Side-chain substitutions in a minibinder for L-2-amino-thiazoline-4-carboxylic acid hydrolase

The target is L-2-amino-thiazoline-4-carboxylic acid hydrolase from an unclassified Treponema.

Target sequence: MANIVNVPSIKEEKIDLARMCIEHRATWMALTYEEMEKAGMDAEKITRAAVKRCGNIHGLGIKARCSDPSDVTVFNEVFLFEDGKKNFEINVTDVDKKHLNAEFHYCALVAAWQKLGLSKEKIELFCDIAMDGDRGIAESMGLKFELGDTISHGCATCKLEFRK

Starting binder sequence: SVQDKMLDLLLEVYRKDSVAFNSVVAPAYDYLMYRMNYLKDVLGLSDDEIVEEIKEFVKDMIDIFKKN

All structures here are computer models, and every effect on binding is predicted from them rather than measured.

The first step makes two substitutions in the binder's first helix, D8Q and R15L. D8 forms a salt bridge with target K14, and R15 forms one with target E13. Versus the parent sequence, here the starting design, the pair is predicted to bind worse. The variant cannot be placed reliably on the target, so its contacts are unknown. Each substitution removes a charge that complements the target, which is a plausible cause, although their effects cannot be separated.

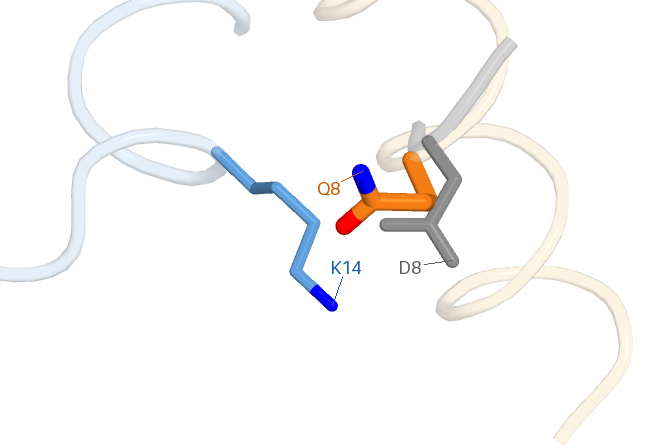
D8Q beside target K14, with the old side chain in gray, the new one in orange and target residues in blue. These views use one predicted model apiece and draw its polar contacts as dashes; only those that persist from model to model count as bonds in the text.

Next come L7Y and D30E. Binder L7 rests against target K14, while D30, in the second helix, makes a salt bridge with target R25. In prediction, this variant looks like a far worse binder than the parent sequence. Its position on the target is again uncertain. Tyrosine may be too bulky for the leucine's space, or the longer glutamate may misplace a charge that aspartate positions well.

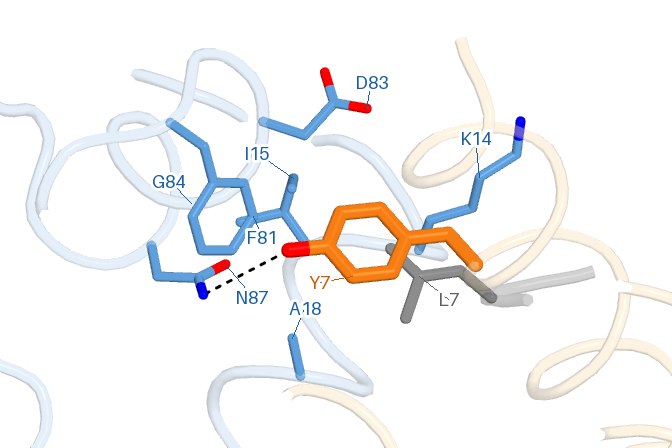
L7Y with nearby target residues, including K14, I15 and A18.

The following step combines L10Y and F21L. Binder L10 only grazes target L17, whereas F21 covers a hydrophobic patch of target L17, M20 and C21. In this model, the pair appears to leave the binder far worse at binding the target. No dependable bound arrangement emerges. Leucine may cover the patch less fully than the aromatic ring, and tyrosine may crowd position 10, but neither explanation is tested alone.

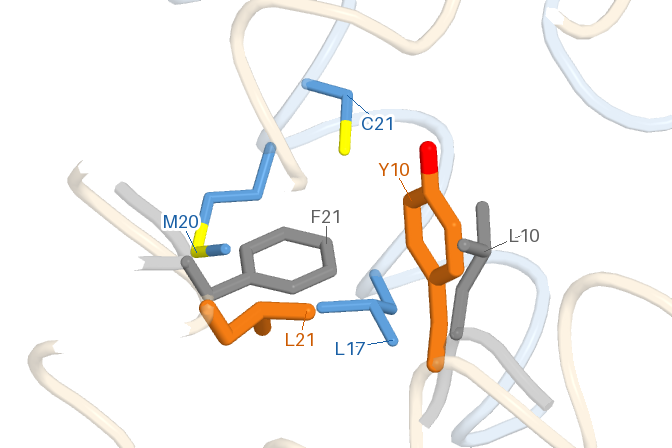
F21L and L10Y with target L17, M20 and C21.

Q3Y is tried by itself. Binder Q3 lies against target F81 and D83 and hydrogen-bonds to the backbone of target G84. Versus the parent sequence, Q3Y is expected to bind better, and it is carried forward. The tyrosine lies across F81, D83 and G84 and hydrogen-bonds to target N87, which loses its bond to binder Y29. Elsewhere, binder L7 reaches target A18 and D41 settles against target R65, while A26 slips off target C21. The broad ring probably fills the site beside F81 better than a flexible amide does.

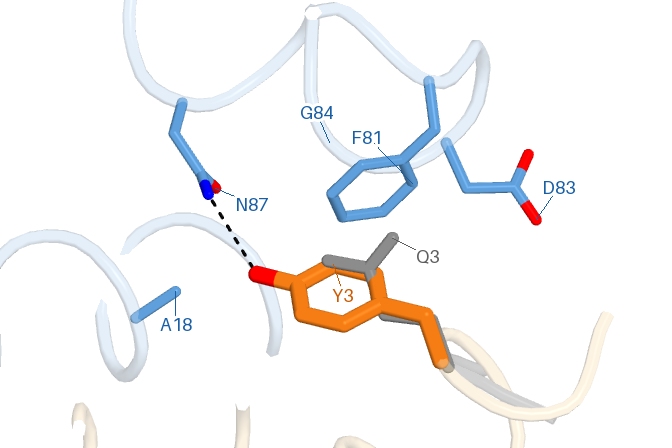
Q3Y with target A18, F81, D83, G84 and N87.

S1Y and Y3W both enlarge residues at the binder's N terminus. S1 hydrogen-bonds to target D83, and Y3 has the contacts just described. The modelled variant looks like a far worse binder than the parent sequence. Y1 makes no lasting contact, and W3 keeps target F81 and D83 and reaches I15 but loses G84 and N87. The small serine may be needed at D83, or tryptophan may be too large to sit as tyrosine does.

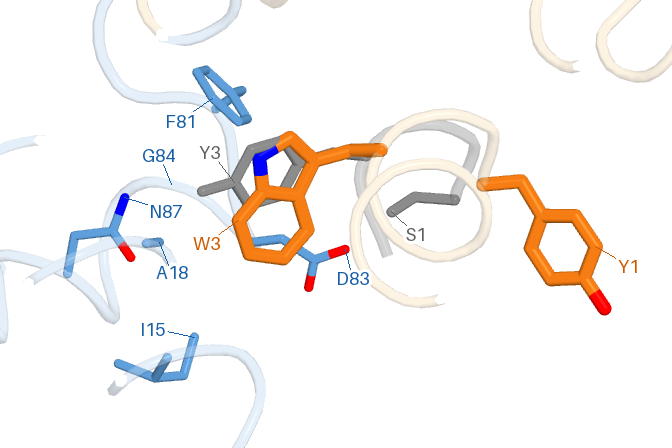
Y3W and S1Y with target residues including I15, F81, D83 and N87.

L7N and M33E replace two hydrophobic binder residues with polar ones. L7 touches target K14 and A18, and M33 touches target F81. In this model, the substitutions appear to leave the binder worse at binding the target. N7 retains K14 but not A18, E33 stays against F81, and binder A26 regains target C21. Polar groups pay to shed water and get little back from nonpolar surfaces, so either substitution could account for the decline.

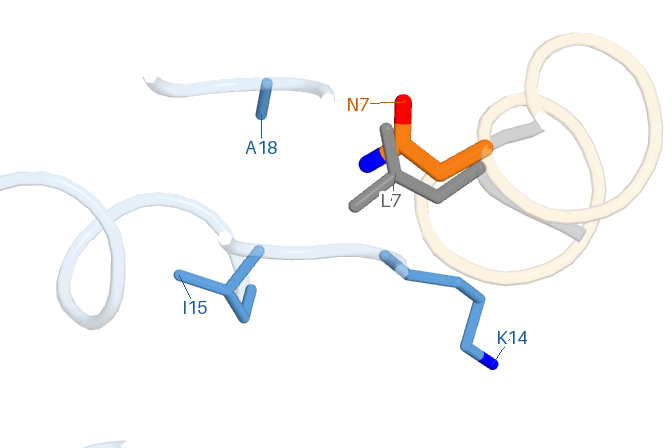
L7N with target K14, I15 and A18.

K67S alters the binder's third helix, where the lysine has no persistent contact with the target. Versus the parent sequence, K67S is predicted to bind about equally well, and it is not kept. Serine also stays clear of the target, which likely explains why the charge and length of this side chain matter so little.

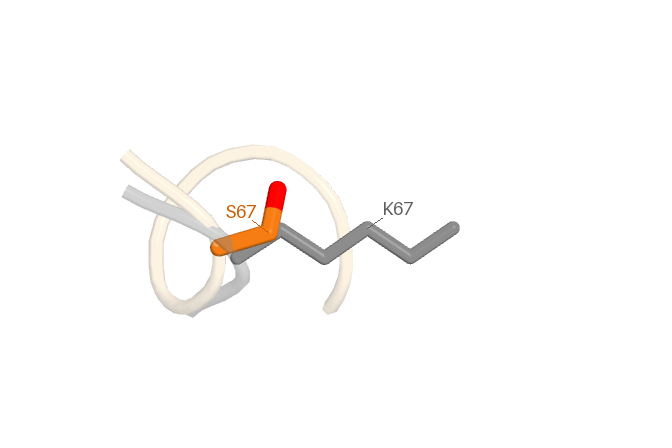
K67S, with no target residue near enough to be drawn.

The next step pairs D4N with Y29M. Binder D4 forms a salt bridge with target K14, and Y29 spans target A18, C21 and I22. By prediction, the variant looks like a worse binder than the parent sequence. N4 offers K14 only a neutral hydrogen bond, M29 touches just C21, and binder Y3 loses target G84. Both the weaker electrostatic attraction and the reduced hydrophobic coverage could contribute.

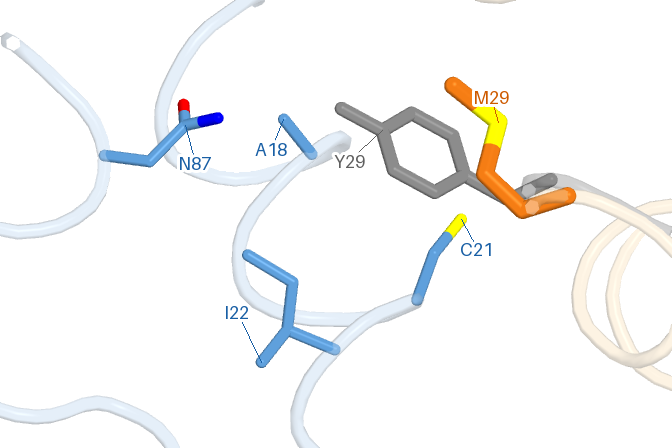
Y29M with target A18, C21, I22 and N87.

L7Q is a single substitution of the binder leucine that meets target K14 and A18. In this model, it appears to leave the binder worse at binding the target. Glutamine still lies along K14 and adds a hydrogen bond to its backbone, but it loses A18, as asparagine does. The new bond apparently does not make up for leucine's nonpolar fit.

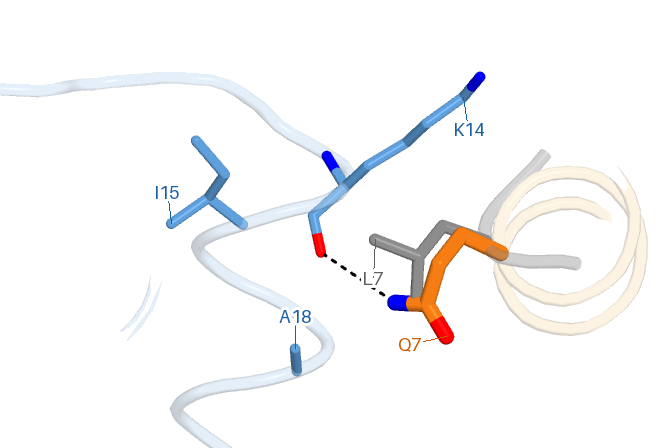
L7Q with target K14, I15 and A18.

L7I and D30T change the same leucine and the binder aspartate that pairs with target R25. Versus the parent sequence, this combination is computed to bind far worse. I7 touches target K14 but not A18, and T30 only brushes R25, with no salt bridge. Binder Y3 loses target G84 and Y29 loses A18, although P27 picks up target W28. The missing charge pair may be costly, and isoleucine's branching near the backbone may keep it from reaching where leucine does.

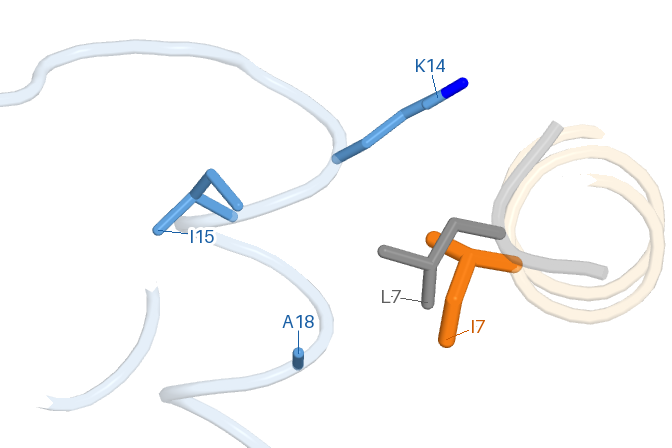
L7I with target K14, I15 and A18.

Y3F and Y29F remove the hydroxyls from two binder tyrosines. Y3 lies over target F81, D83 and G84 and bonds to N87, while Y29 covers target A18, C21 and I22. The modelled variant looks like neither a better nor a worse binder than the parent sequence, so the tyrosines stay. Both rings keep their packing, the N87 bond disappears, and binder M36 gains contact with target F81. This suggests that the rings matter more than their hydroxyls.

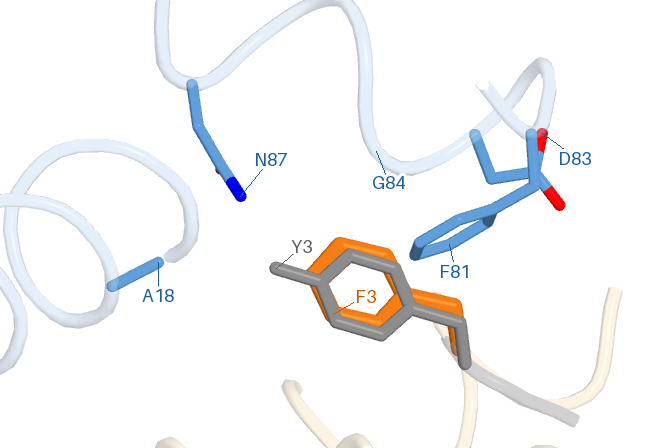
Y3F with target A18, F81, D83, G84 and N87.

R15K exchanges one basic residue for another where the binder forms a salt bridge with target E13. In this model, it appears to leave the binder no better or worse at binding the target, and it is not adopted at this step. Lysine preserves the bridge, so either positive side chain seems adequate.

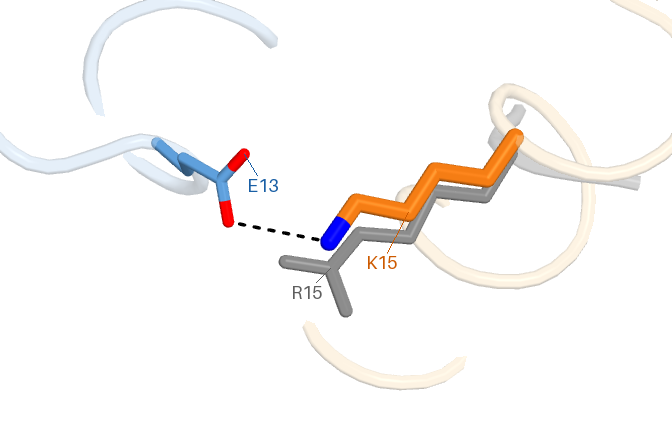
R15K beside target E13.

M33V and N37Q both fall in the binder's second helix. M33 touches target F81, and N37 lies against target R65 and hydrogen-bonds to it. Versus the parent sequence, the pair is predicted to bind far better, and both substitutions are carried forward. V33 still touches F81 and Q37 makes the same kinds of contact with R65, so the contacts do not explain the gain. A compact valine might fit more neatly, or the longer glutamine might meet R65 with less strain.

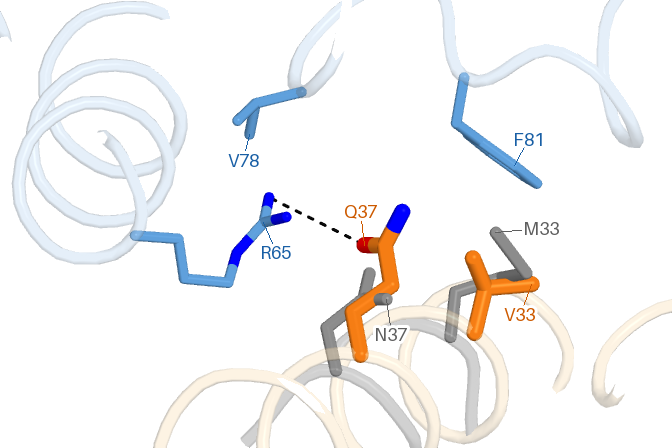
N37Q and M33V with target R65, V78 and F81.

R15K is then tried together with V42I. Binder R15 pairs with target E13, and V42 sits at the very edge of contact with target R65. In prediction, the variant looks like a better binder than the parent sequence, and both substitutions are kept. K15 maintains the salt bridge, while I42 now rests against R65. Because R15K alone made little difference in the earlier background, the likelier source of the gain is isoleucine's extra carbon reaching the arginine.

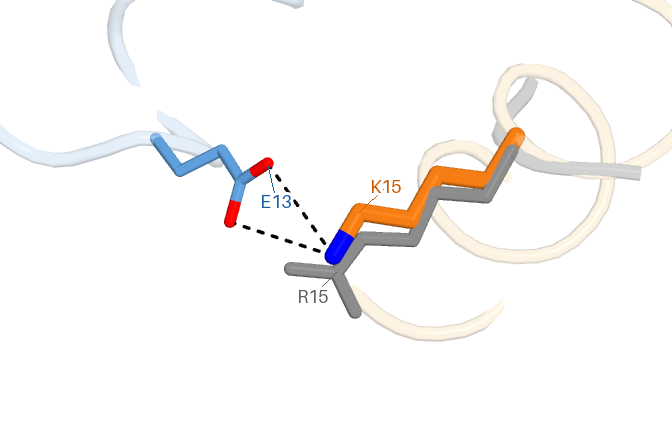
R15K and its target neighbor E13.

F21P and D41N come next. Binder F21 covers target L17, M20 and C21, and D41 forms a salt bridge with target R65. In this model, the pair appears to leave the binder worse at binding the target. P21 loses steady contact with the patch, and N41 trades the bridge for a hydrogen bond to the R65 backbone. Other contacts shift: binder A26 replaces P27 at target H24, Y34 meets target G61 and R65, L7 leaves target A18, and S1 sits less closely against target D83. The uncovered patch, the lost charge and proline's tendency to distort helices are all possible causes.

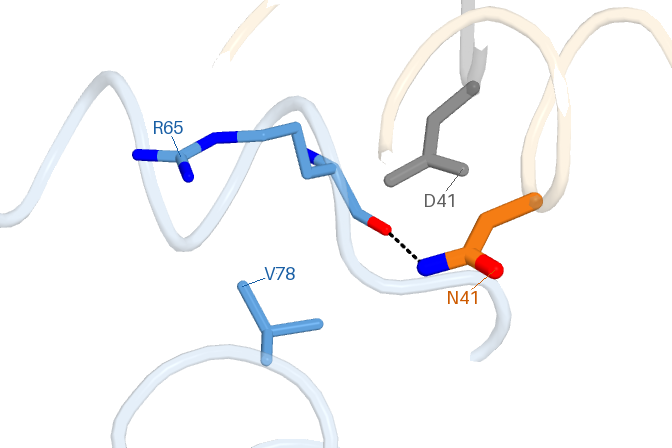
D41N with target R65 and V78.

K59Q changes a lysine in the binder's third helix that makes no regular contact with the target. Versus the parent sequence, K59Q is expected to bind about equally well, and the lysine is retained. Glutamine finds no partner either, consistent with this helix playing little direct part in binding.

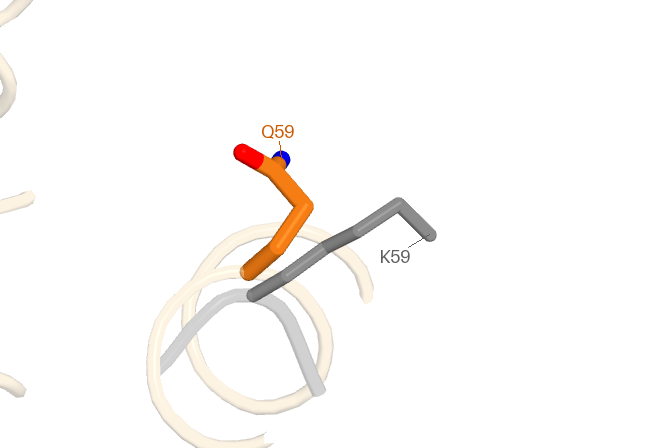
K59Q, with no target residue within drawing range.

A26V is combined with Q37D. Binder A26 touches target C21, and Q37 hydrogen-bonds to target R65. The modelled variant looks like a far worse binder than the parent sequence. V26 contacts C21 and target H24, and D37 forms a salt bridge with R65, but binder P27 loses H24 and I42 loses R65. The new bridge is evidently not enough to offset the costs. Aspartate may pull R65 away from I42 or repel nearby binder D41, and the branched valine may fit poorly in the helix.

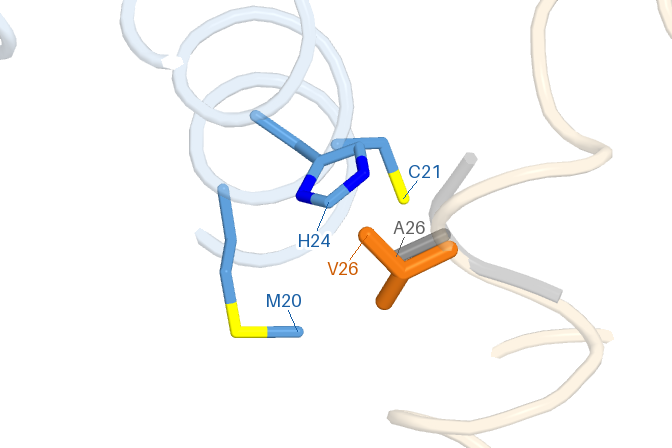
A26V with target M20, C21 and H24.

Another step joins A26M with Y34S. Binder A26 touches only target C21, and Y34 has no consistent partner on the target. In this model, the pair appears to leave the binder better at binding the target, and both substitutions are kept. M26 stretches across target M20, C21 and H24, while binder P27 loses H24 and S34 remains out of contact. Valine also reaches H24, so methionine's flexibility and added reach to M20 are the likelier advantage, although Y34S may contribute.

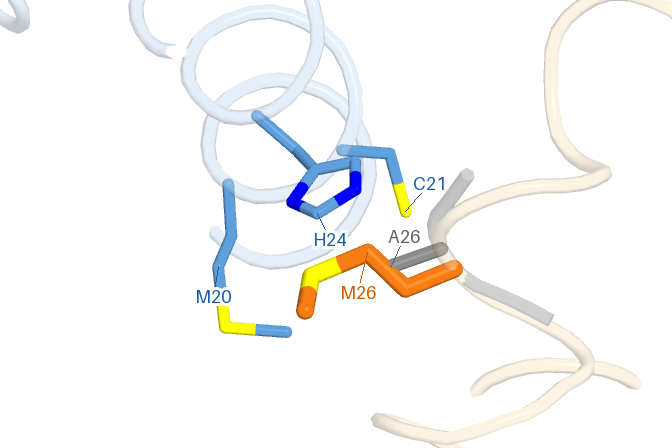
A26M with target M20, C21 and H24.

The best design overall carries Q3Y, R15K, A26M, M33V, Y34S, N37Q and V42I. It is predicted to bind far better than the starting design, and its interface is modelled with confidence.

Final binder sequence: SVYDKMLDLLLEVYKKDSVAFNSVVMPAYDYLVSRMQYLKDILGLSDDEIVEEIKEFVKDMIDIFKKN

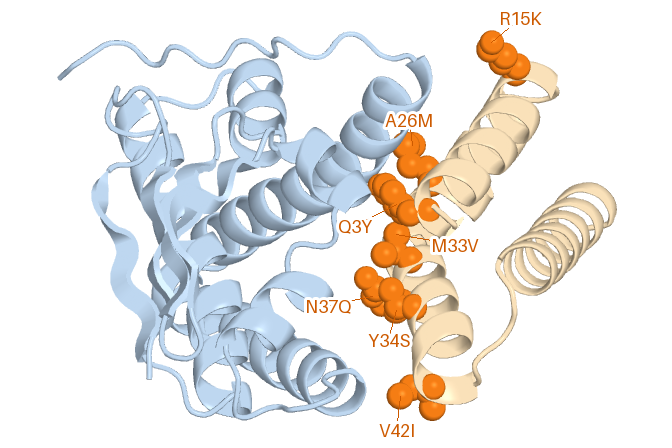
The final complex, with the target in pale blue, the binder in pale orange and side chains that differ from the start as orange spheres.

For this target, the predictions favor broad nonpolar coverage of the helix running from K14 to R25. On the binder, that means leucine at 7, aromatic rings at 21 and 29 and methionine at 26, supported by the untested L11 and Y14. Near target F81, they favor tyrosine or phenylalanine at binder position 3 and valine at 33, with serine at 1 bonding to target D83.

The favored designs also match the surrounding charges. Binder D4 and D8 meet target K14, lysine or arginine at 15 meets target E13, and D30 meets target R25. Target R65 takes a mixed set of binder partners: neutral Q37, acidic D41 and hydrophobic I42. Binder positions 59 and 67 appear tolerant.

The predictions disfavor replacing binder L7, removing the rings at 21 or 29, neutralizing the salt bridges, putting bulkier residues at 1 and 3 together, and placing an acid at 33 or 37. Of these warnings, only the one against glutamine at 7 rests on a single substitution, and the others are inferred from pairs.